Q: The target is a DUF3293 domain-containing protein from a Planctomycetota bacterium, with this sequence: MDFHDSSGAAERELLKKAFCATRYEAFGLGYELSLRVDQPHPELDALLLKTSRTDWAFLTAWNPRSIPTDAQQNSKANKELETKLGELRDEEGRPLLILPGRGVGPDPNWPPEESFLVLGISNAQAATLCEHFNQWARLAGTRGASADLVWSRPPDQQPH

The starting design is a 63-residue minibinder: MSKKKLKKAQKKLYKYVKIIQKNGGKPDTSKYPDLDISEEELEELAKENPKLAVLYVALRQFR

Predicted starting complex, target first:
């Protein structure tokens, strides 16, 4: 949708509020992780160091464009995302480390969004996947820095 | 800000969420909820459920 900037600006501001209010949880490799936009994550930093990974992203195919989609379609999309992640390698040729996770918003009536915490993924790889699965944004970062909210390119600026 | 009005709006929006989900993630414009939420009420909605607030703003563009 390419309606007016004012309409898109209001939606973008509400989307930012939704992402900032979300708790990003991930589980695996002996860790229970909780991440938030613009917050430090010492346990994730320890896991990144232990696994010799630097970059990470929190990715999902759930509810593309924040459109509430049924669980079976969301699960199918996430299985496709997981398959694509399994085909990627980090810059040292190693498989990515993929941990199950979920995004949990402040309203308990909105179901958690099943997700993946992915260690070793580059910004370019993560951006391509977010665009492919029609996601507005992702949480991402580098060992030692706070988690960032990274926006996908608008649809009219994405490659075909 | 009437809490009762806000809860009624949330209920209508979640009902429409189920309609979108039943329709394969595609909105059905013939079934858009009849909602009139002030900007103050929208701010209150966004505090409690920012995802519903996003949905409402997207829907009102087509009303």

Where do the two meet?

A: All structures and outcomes here come from computation, not measurement. The site includes a helical stretch of the target with E11, L14, L15 and A18, and its loops at M1–H4, R65–D70 and P106–W110. The binder's first helix meets the target's P68, D107 and W110, while its third lies along L14 and reaches F3.

Q: Is the A58M mutant expected to keep, gain or lose binding?

A: Likely to keep it. In the binder's third helix, alanine only grazes the target's E11, whereas methionine reaches its W136. The extra contact brings no clear benefit, so the starting design stays.

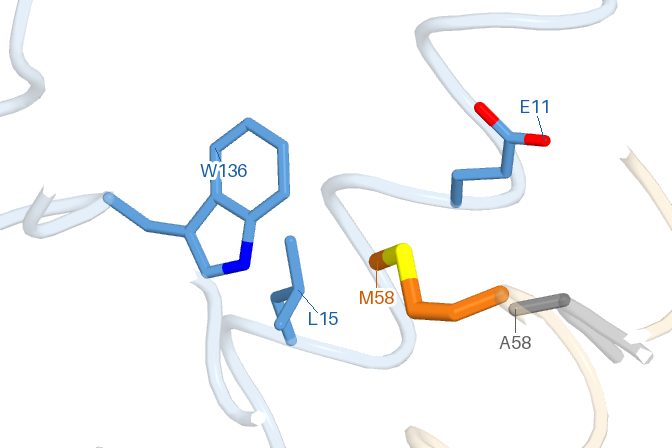
A58M, with the old side chain in gray, the new one in orange and the target's E11, L15 and W136 in blue. Only one of the repeated predictions is pictured each time, with dashes for its possible hydrogen bonds; only those that persist from model to model count as bonds in the text.

Q: Does binding survive F62T intact?

A: Yes, in the prediction. Phenylalanine, near the binder's end, rests on the target's M1 and F3, and threonine makes no lasting contact. That packing seems dispensable here, but removing it gains nothing.

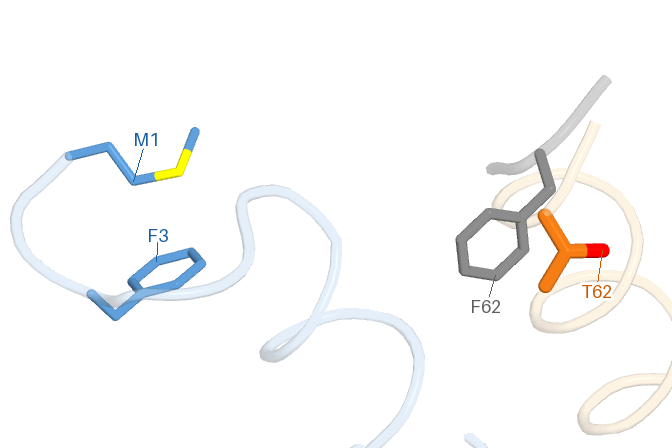
F62T beside the target's M1 and F3.

Q: Suppose Q21H were introduced. What would happen to binding?

A: It would probably weaken. This first-helix glutamine lies along the target's P68, T69 and D70 and hydrogen-bonds to the T69 backbone. A stiffer ring may fit that loop poorly, though the mutant's placement is too uncertain to tell.

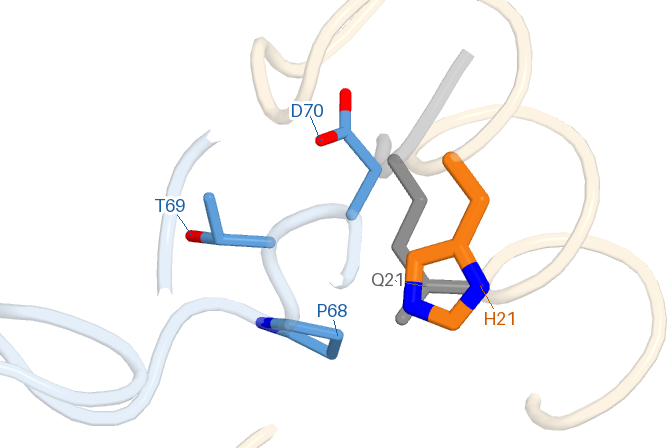
Q21H with the target's P68, T69 and D70.

Q: Can I order I20L without worrying about losing binding?

A: Yes, predicted binding improves. Isoleucine in the first helix touches the target's P68, and leucine touches I67 too. Branching farther from the backbone may suit this hydrophobic ridge. The gain comes even though the binder's Q21 loses its hydrogen bond to T69. This becomes the best design so far.

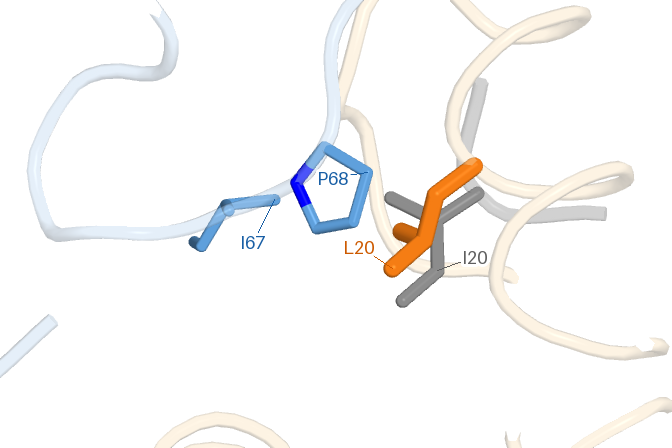
I20L with the target's I67 and P68.

Q: Is predicted binding lower or higher after L55Y?

A: Lower. This third-helix leucine has no steady contact with the target, and the tyrosine mutant cannot be placed reliably. There may be too little room for a large ring.

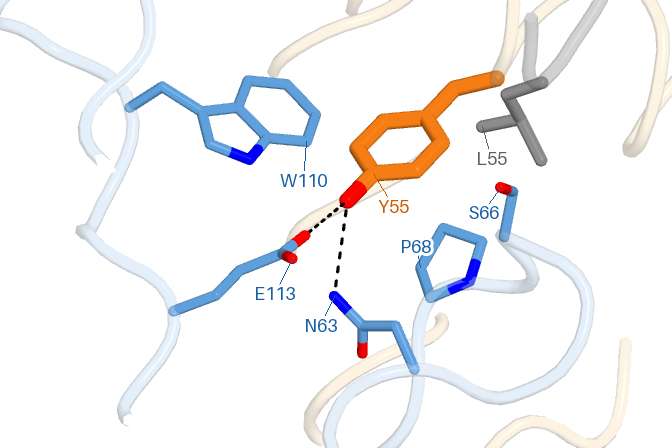
L55Y near the target's S66, P68 and W110.

Q: Should Q61R keep, gain or lose binding?

A: It is expected to keep it. Late in the third helix, glutamine hydrogen-bonds to the target's E11, and arginine makes a salt bridge instead. Either polar partner seems adequate, and Q61 stays.

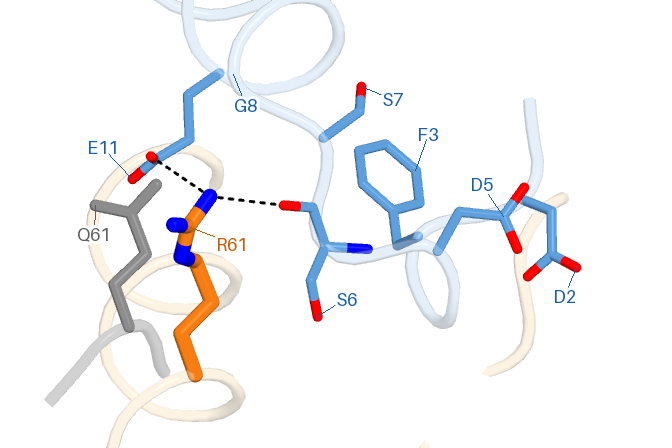
Q61R with the target's F3, S7 and E11.

Q: Does binding survive L42W+K51E+F62Y?

A: Yes, it is predicted to hold, with the binder sitting differently. In its second helix, position 42 loses a faint touch on the target's L14, while position 62 moves from the target's M1 to I67. In the third helix, glutamate 51 gives up lysine's salt bridge to the target's E113 but keeps W110. It also meets G105 through D107, hydrogen-bonding to the D107 backbone while close to that residue's like charge. Gains and losses may cancel, and none of these mutations is kept.

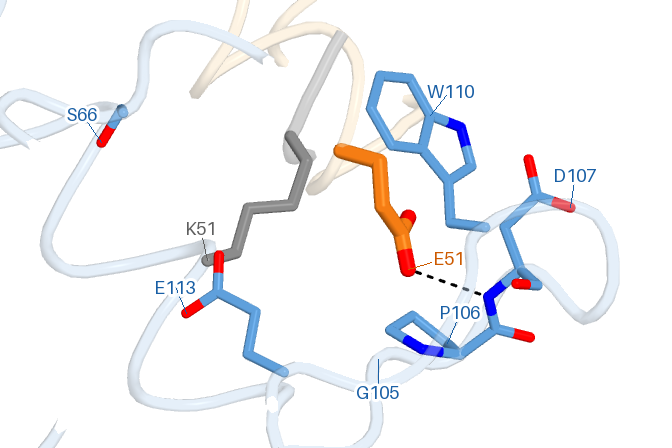
K51E with the target's P106, D107, W110 and E113.

Q: Suppose Q21R+P50F+L55W were introduced. What then?

A: Binding would probably weaken sharply. The binder's Q21 lies on the target's P68 and T69, and its P50 starts the third helix against the target's A18 and P106. All three replacements are bulkier, and no dependable arrangement emerges. Crowding is plausible, especially after L55Y, but the blame cannot be assigned.

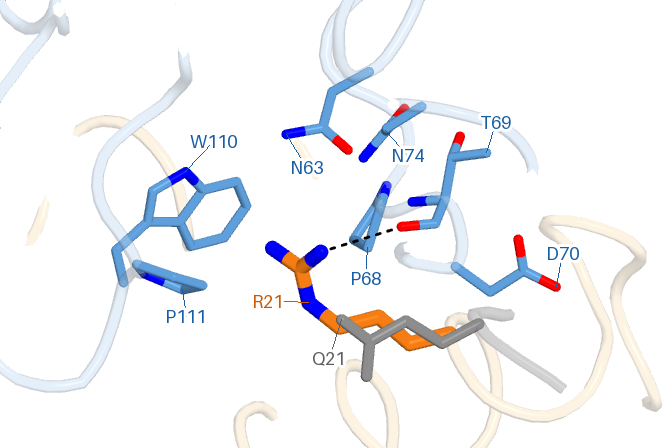
Q21R with the target's P68, T69 and D70.

Q: Can I order N49S without risking binding?

A: Yes, binding is predicted to improve greatly. In the loop before the third helix, both asparagine and serine touch and hydrogen-bond to the target's D107, so the contacts don't explain the gain. Serine often caps the start of a helix and may position this one better. This is now the best design so far.

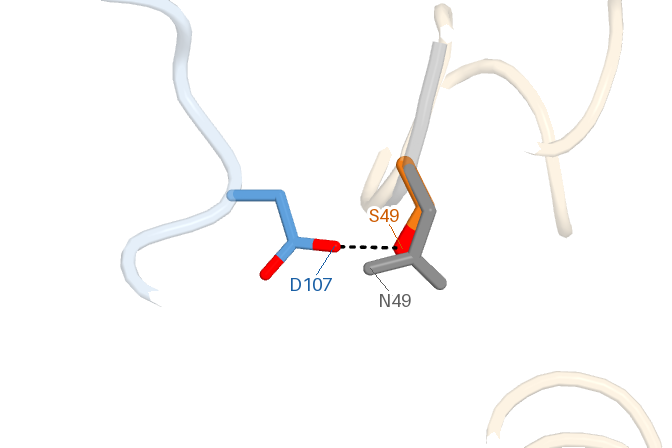
N49S with the target's D107.

Q: Is predicted binding lower or higher after V17I+S49Y+V54M?

A: Much lower. The binder's isoleucine 17 adds the target's W110 to P68, and methionine 54 keeps L15 but trades L14 for A18, F19 and S66. Tyrosine 49 loses the hydrogen bond to D107. The binder shifts, pulling its L20 and Q21 off the target's P68. Together, the larger side chains seem to displace a good fit.

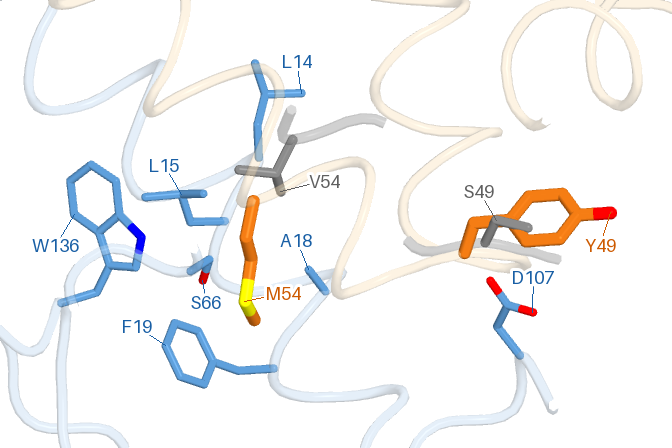
V54M and S49Y with the target's L14, L15, A18, F19, S66 and D107.

Q: Is P50N+V54I+A58S expected to keep, gain or lose binding?

A: Likely to lose a great deal. These third-helix positions cover the target's A18 and P106, L14 and L15, and F3, respectively. The mutant has no trustworthy docked structure. Making this nonpolar face more polar could hurt, as could enlarging valine, but the effects are not separated.

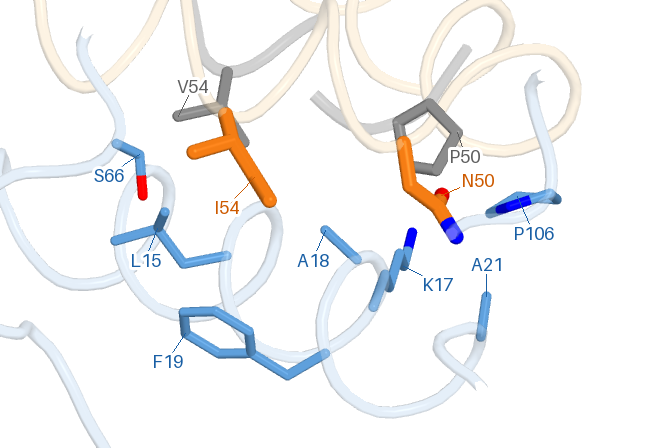
V54I and P50N with the target's L15, A18 and P106.

Q: Does binding survive K51N intact?

A: No, it is predicted to weaken. The binder's lysine lies against the target's A18 and W110 and pairs with E113. The shorter, neutral asparagine retains only W110, and nothing appears to compensate.

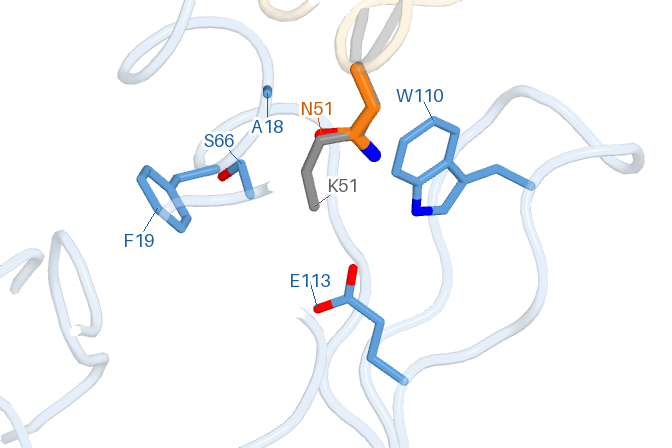
K51N with the target's A18, W110 and E113.

Q: Suppose the binder carried L20Y. What would happen?

A: Binding would probably weaken. Leucine now touches the target's P68, and tyrosine touches I67 as well. Reaching I67 is therefore not enough to explain leucine's earlier advantage; its size and shape may matter more.

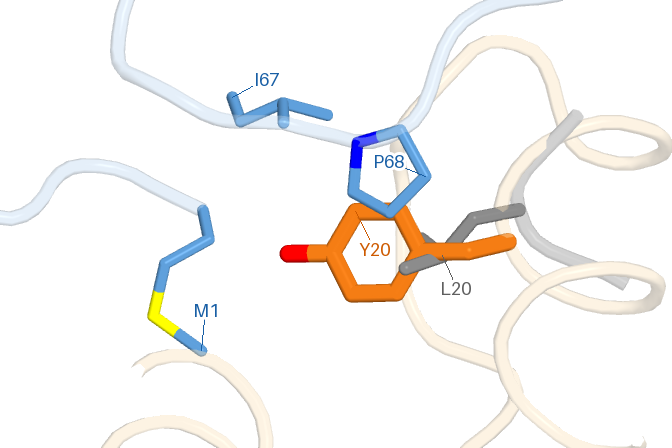
L20Y with the target's I67 and P68.

Q: Can I order Q10R without losing binding?

A: No, binding likely drops. This first-helix glutamine has no regular partner, and arginine forms a salt bridge with the target's D107. The binder's L55 also reaches the target's P68, but its Y14 loses a hydrogen bond to the W110 backbone. The new pairing may disturb a more useful one.

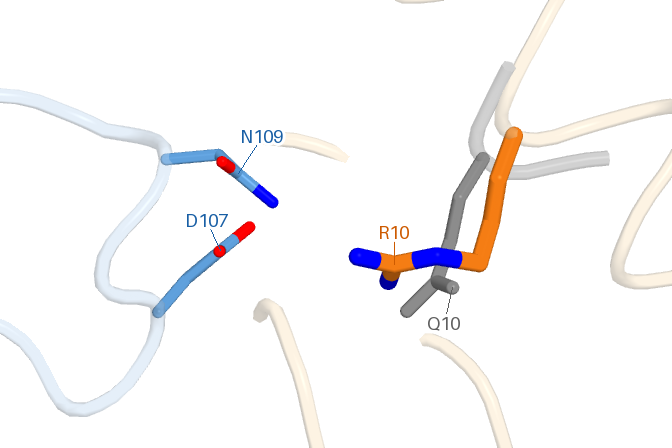
Q10R with the target's D107 and N109.

Q: Is computed binding lower or higher after A53V?

A: Lower. Both residues rest on the target's L14 from the third helix, and the binder's L55 gains contact with the target's P68. The contacts give no clear cause, though valine is bulkier and less comfortable in a helix.

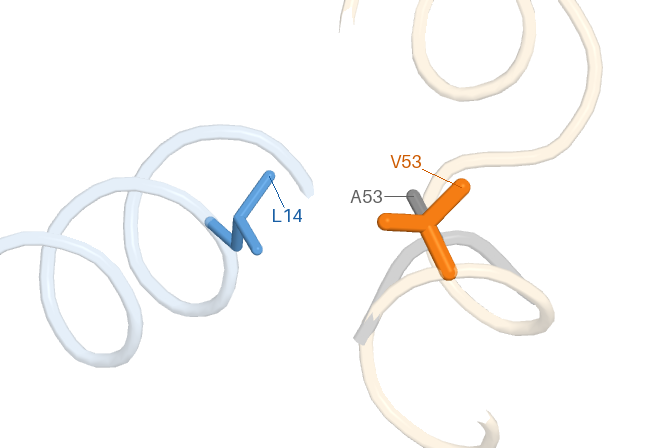
A53V against the target's L14.

Q: Should I37L keep, gain or lose binding?

A: Likely to keep it. Neither side chain in this binder loop engages the target, so little change is unsurprising. I37 stays.

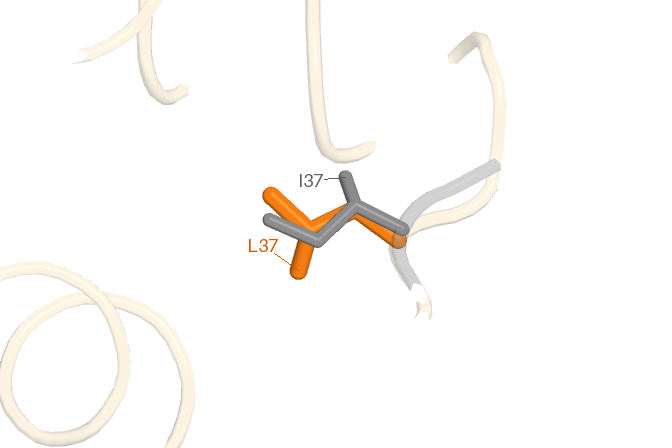
Close-up of I37L, with no target residue near enough to draw.

Q: Does binding survive Y14M+G24A+L52M?

A: No, predicted binding falls steeply. The binder's Y14 lies against the target's D107, N109 and W110, hydrogen-bonding to D107 and the W110 backbone. Methionine, lacking both ring and hydroxyl, only brushes N109. Loop position 24 still skims the target's Q73, and position 52 still touches W110. Losing tyrosine is the likeliest cause, although it is not tested alone.

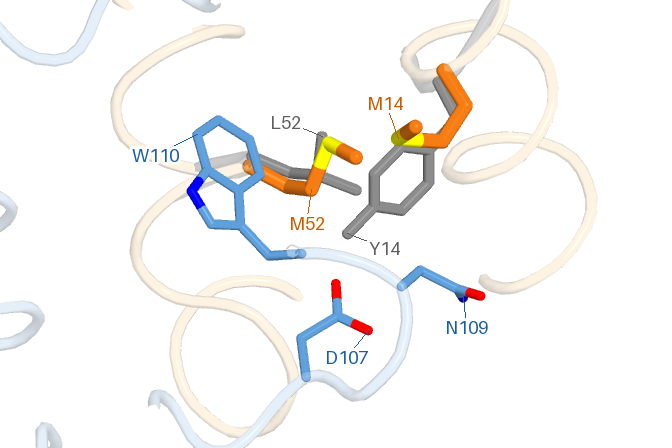
Y14M and L52M with the target's D107, N109 and W110.

Q: Suppose Y32I+K51N+A58M were introduced. What would happen?

A: Binding would likely improve, making this the best design so far. Binder loop position 32 has no steady target contact either way. Asparagine 51 again keeps only the target's W110, and methionine 58 touches F3 as alanine did. The novelty lies elsewhere: the binder's L20 reaches the target's F3, its P27 meets D2, and its K26 forms a salt bridge with D2.

K51N alone is unfavorable and A58M is neutral in the starting design. Y32I may let the loop settle toward the target, but only the combination can be credited.

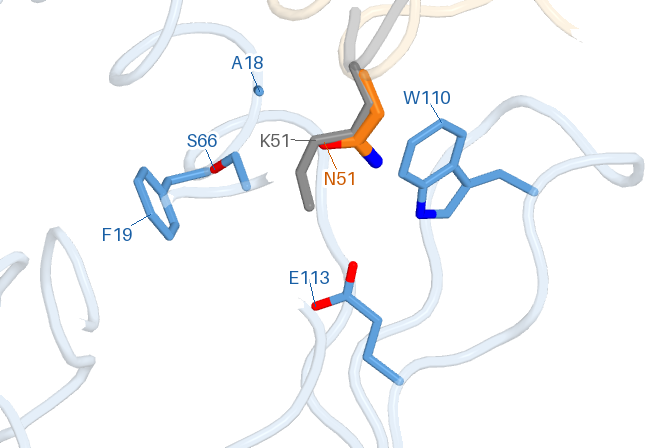
K51N with the target's A18, W110 and E113.

Q: Can I order L52Q without worrying about binding?

A: No, binding likely drops a long way. This third-helix leucine rests on the target's W110. Glutamine keeps that contact and adds a hydrogen bond to D107, but the binder's Y14 loses its packing against D107. An amide is probably a poor substitute for a nonpolar side chain beside the tryptophan ring, and it may unsettle Y14.

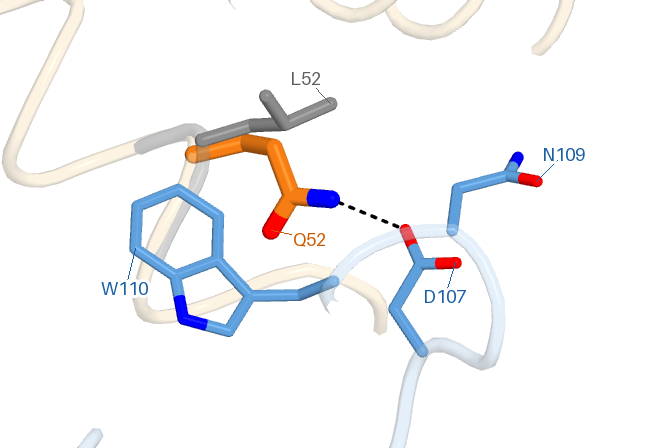
L52Q with the target's D107, N109 and W110.

Q: Which design comes out best overall?

A: The one carrying I20L+Y32I+N49S+K51N+A58M. Its modelled interface is confident, and its predicted binding is far better than the starting design's. Its sequence is: MSKKKLKKAQKKLYKYVKILQKNGGKPDTSKIPDLDISEEELEELAKESPNLAVLYVMLRQFR

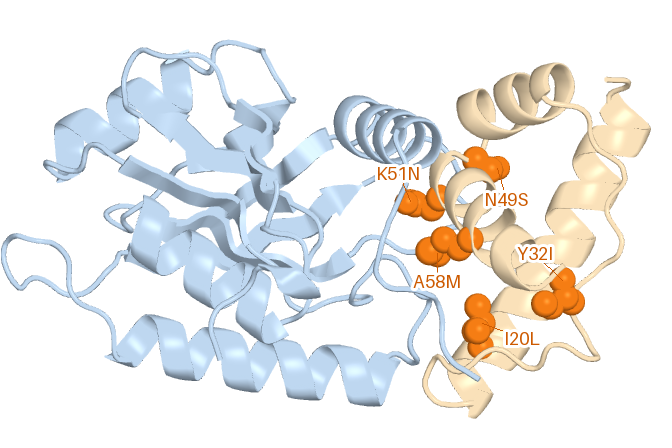
The final complex, with the target in pale blue, the binder in pale orange and side chains that differ from the start as orange spheres.

Q: What does this target want from a binder?

A: At the target's D107–W110 loop, the predictions favor serine at binder position 49 to meet D107 and leucine at 52 against W110. They also appear to favor tyrosine at 14, which both packs and hydrogen-bonds there. Along the target's P68 loop, leucine at 20 does better than isoleucine or tyrosine, and glutamine at 21 better than histidine.

Against the target's L14, L15 and A18, the favored face is compact and nonpolar: the binder's P50, A53, V54 and V57, though of these only position 53 is changed alone. The best design also covers the target's M1–F3 with its K26, P27 and the end of its third helix. Positions 58, 61 and 62 tolerate some variation, while shortening K51 costs predicted binding unless other changes accompany it.

The predictions argue against large rings at binder position 55, extra bulk on the compact face, and new polar contacts that disturb Y14. An added salt bridge or hydrogen bond does not by itself make a better design here.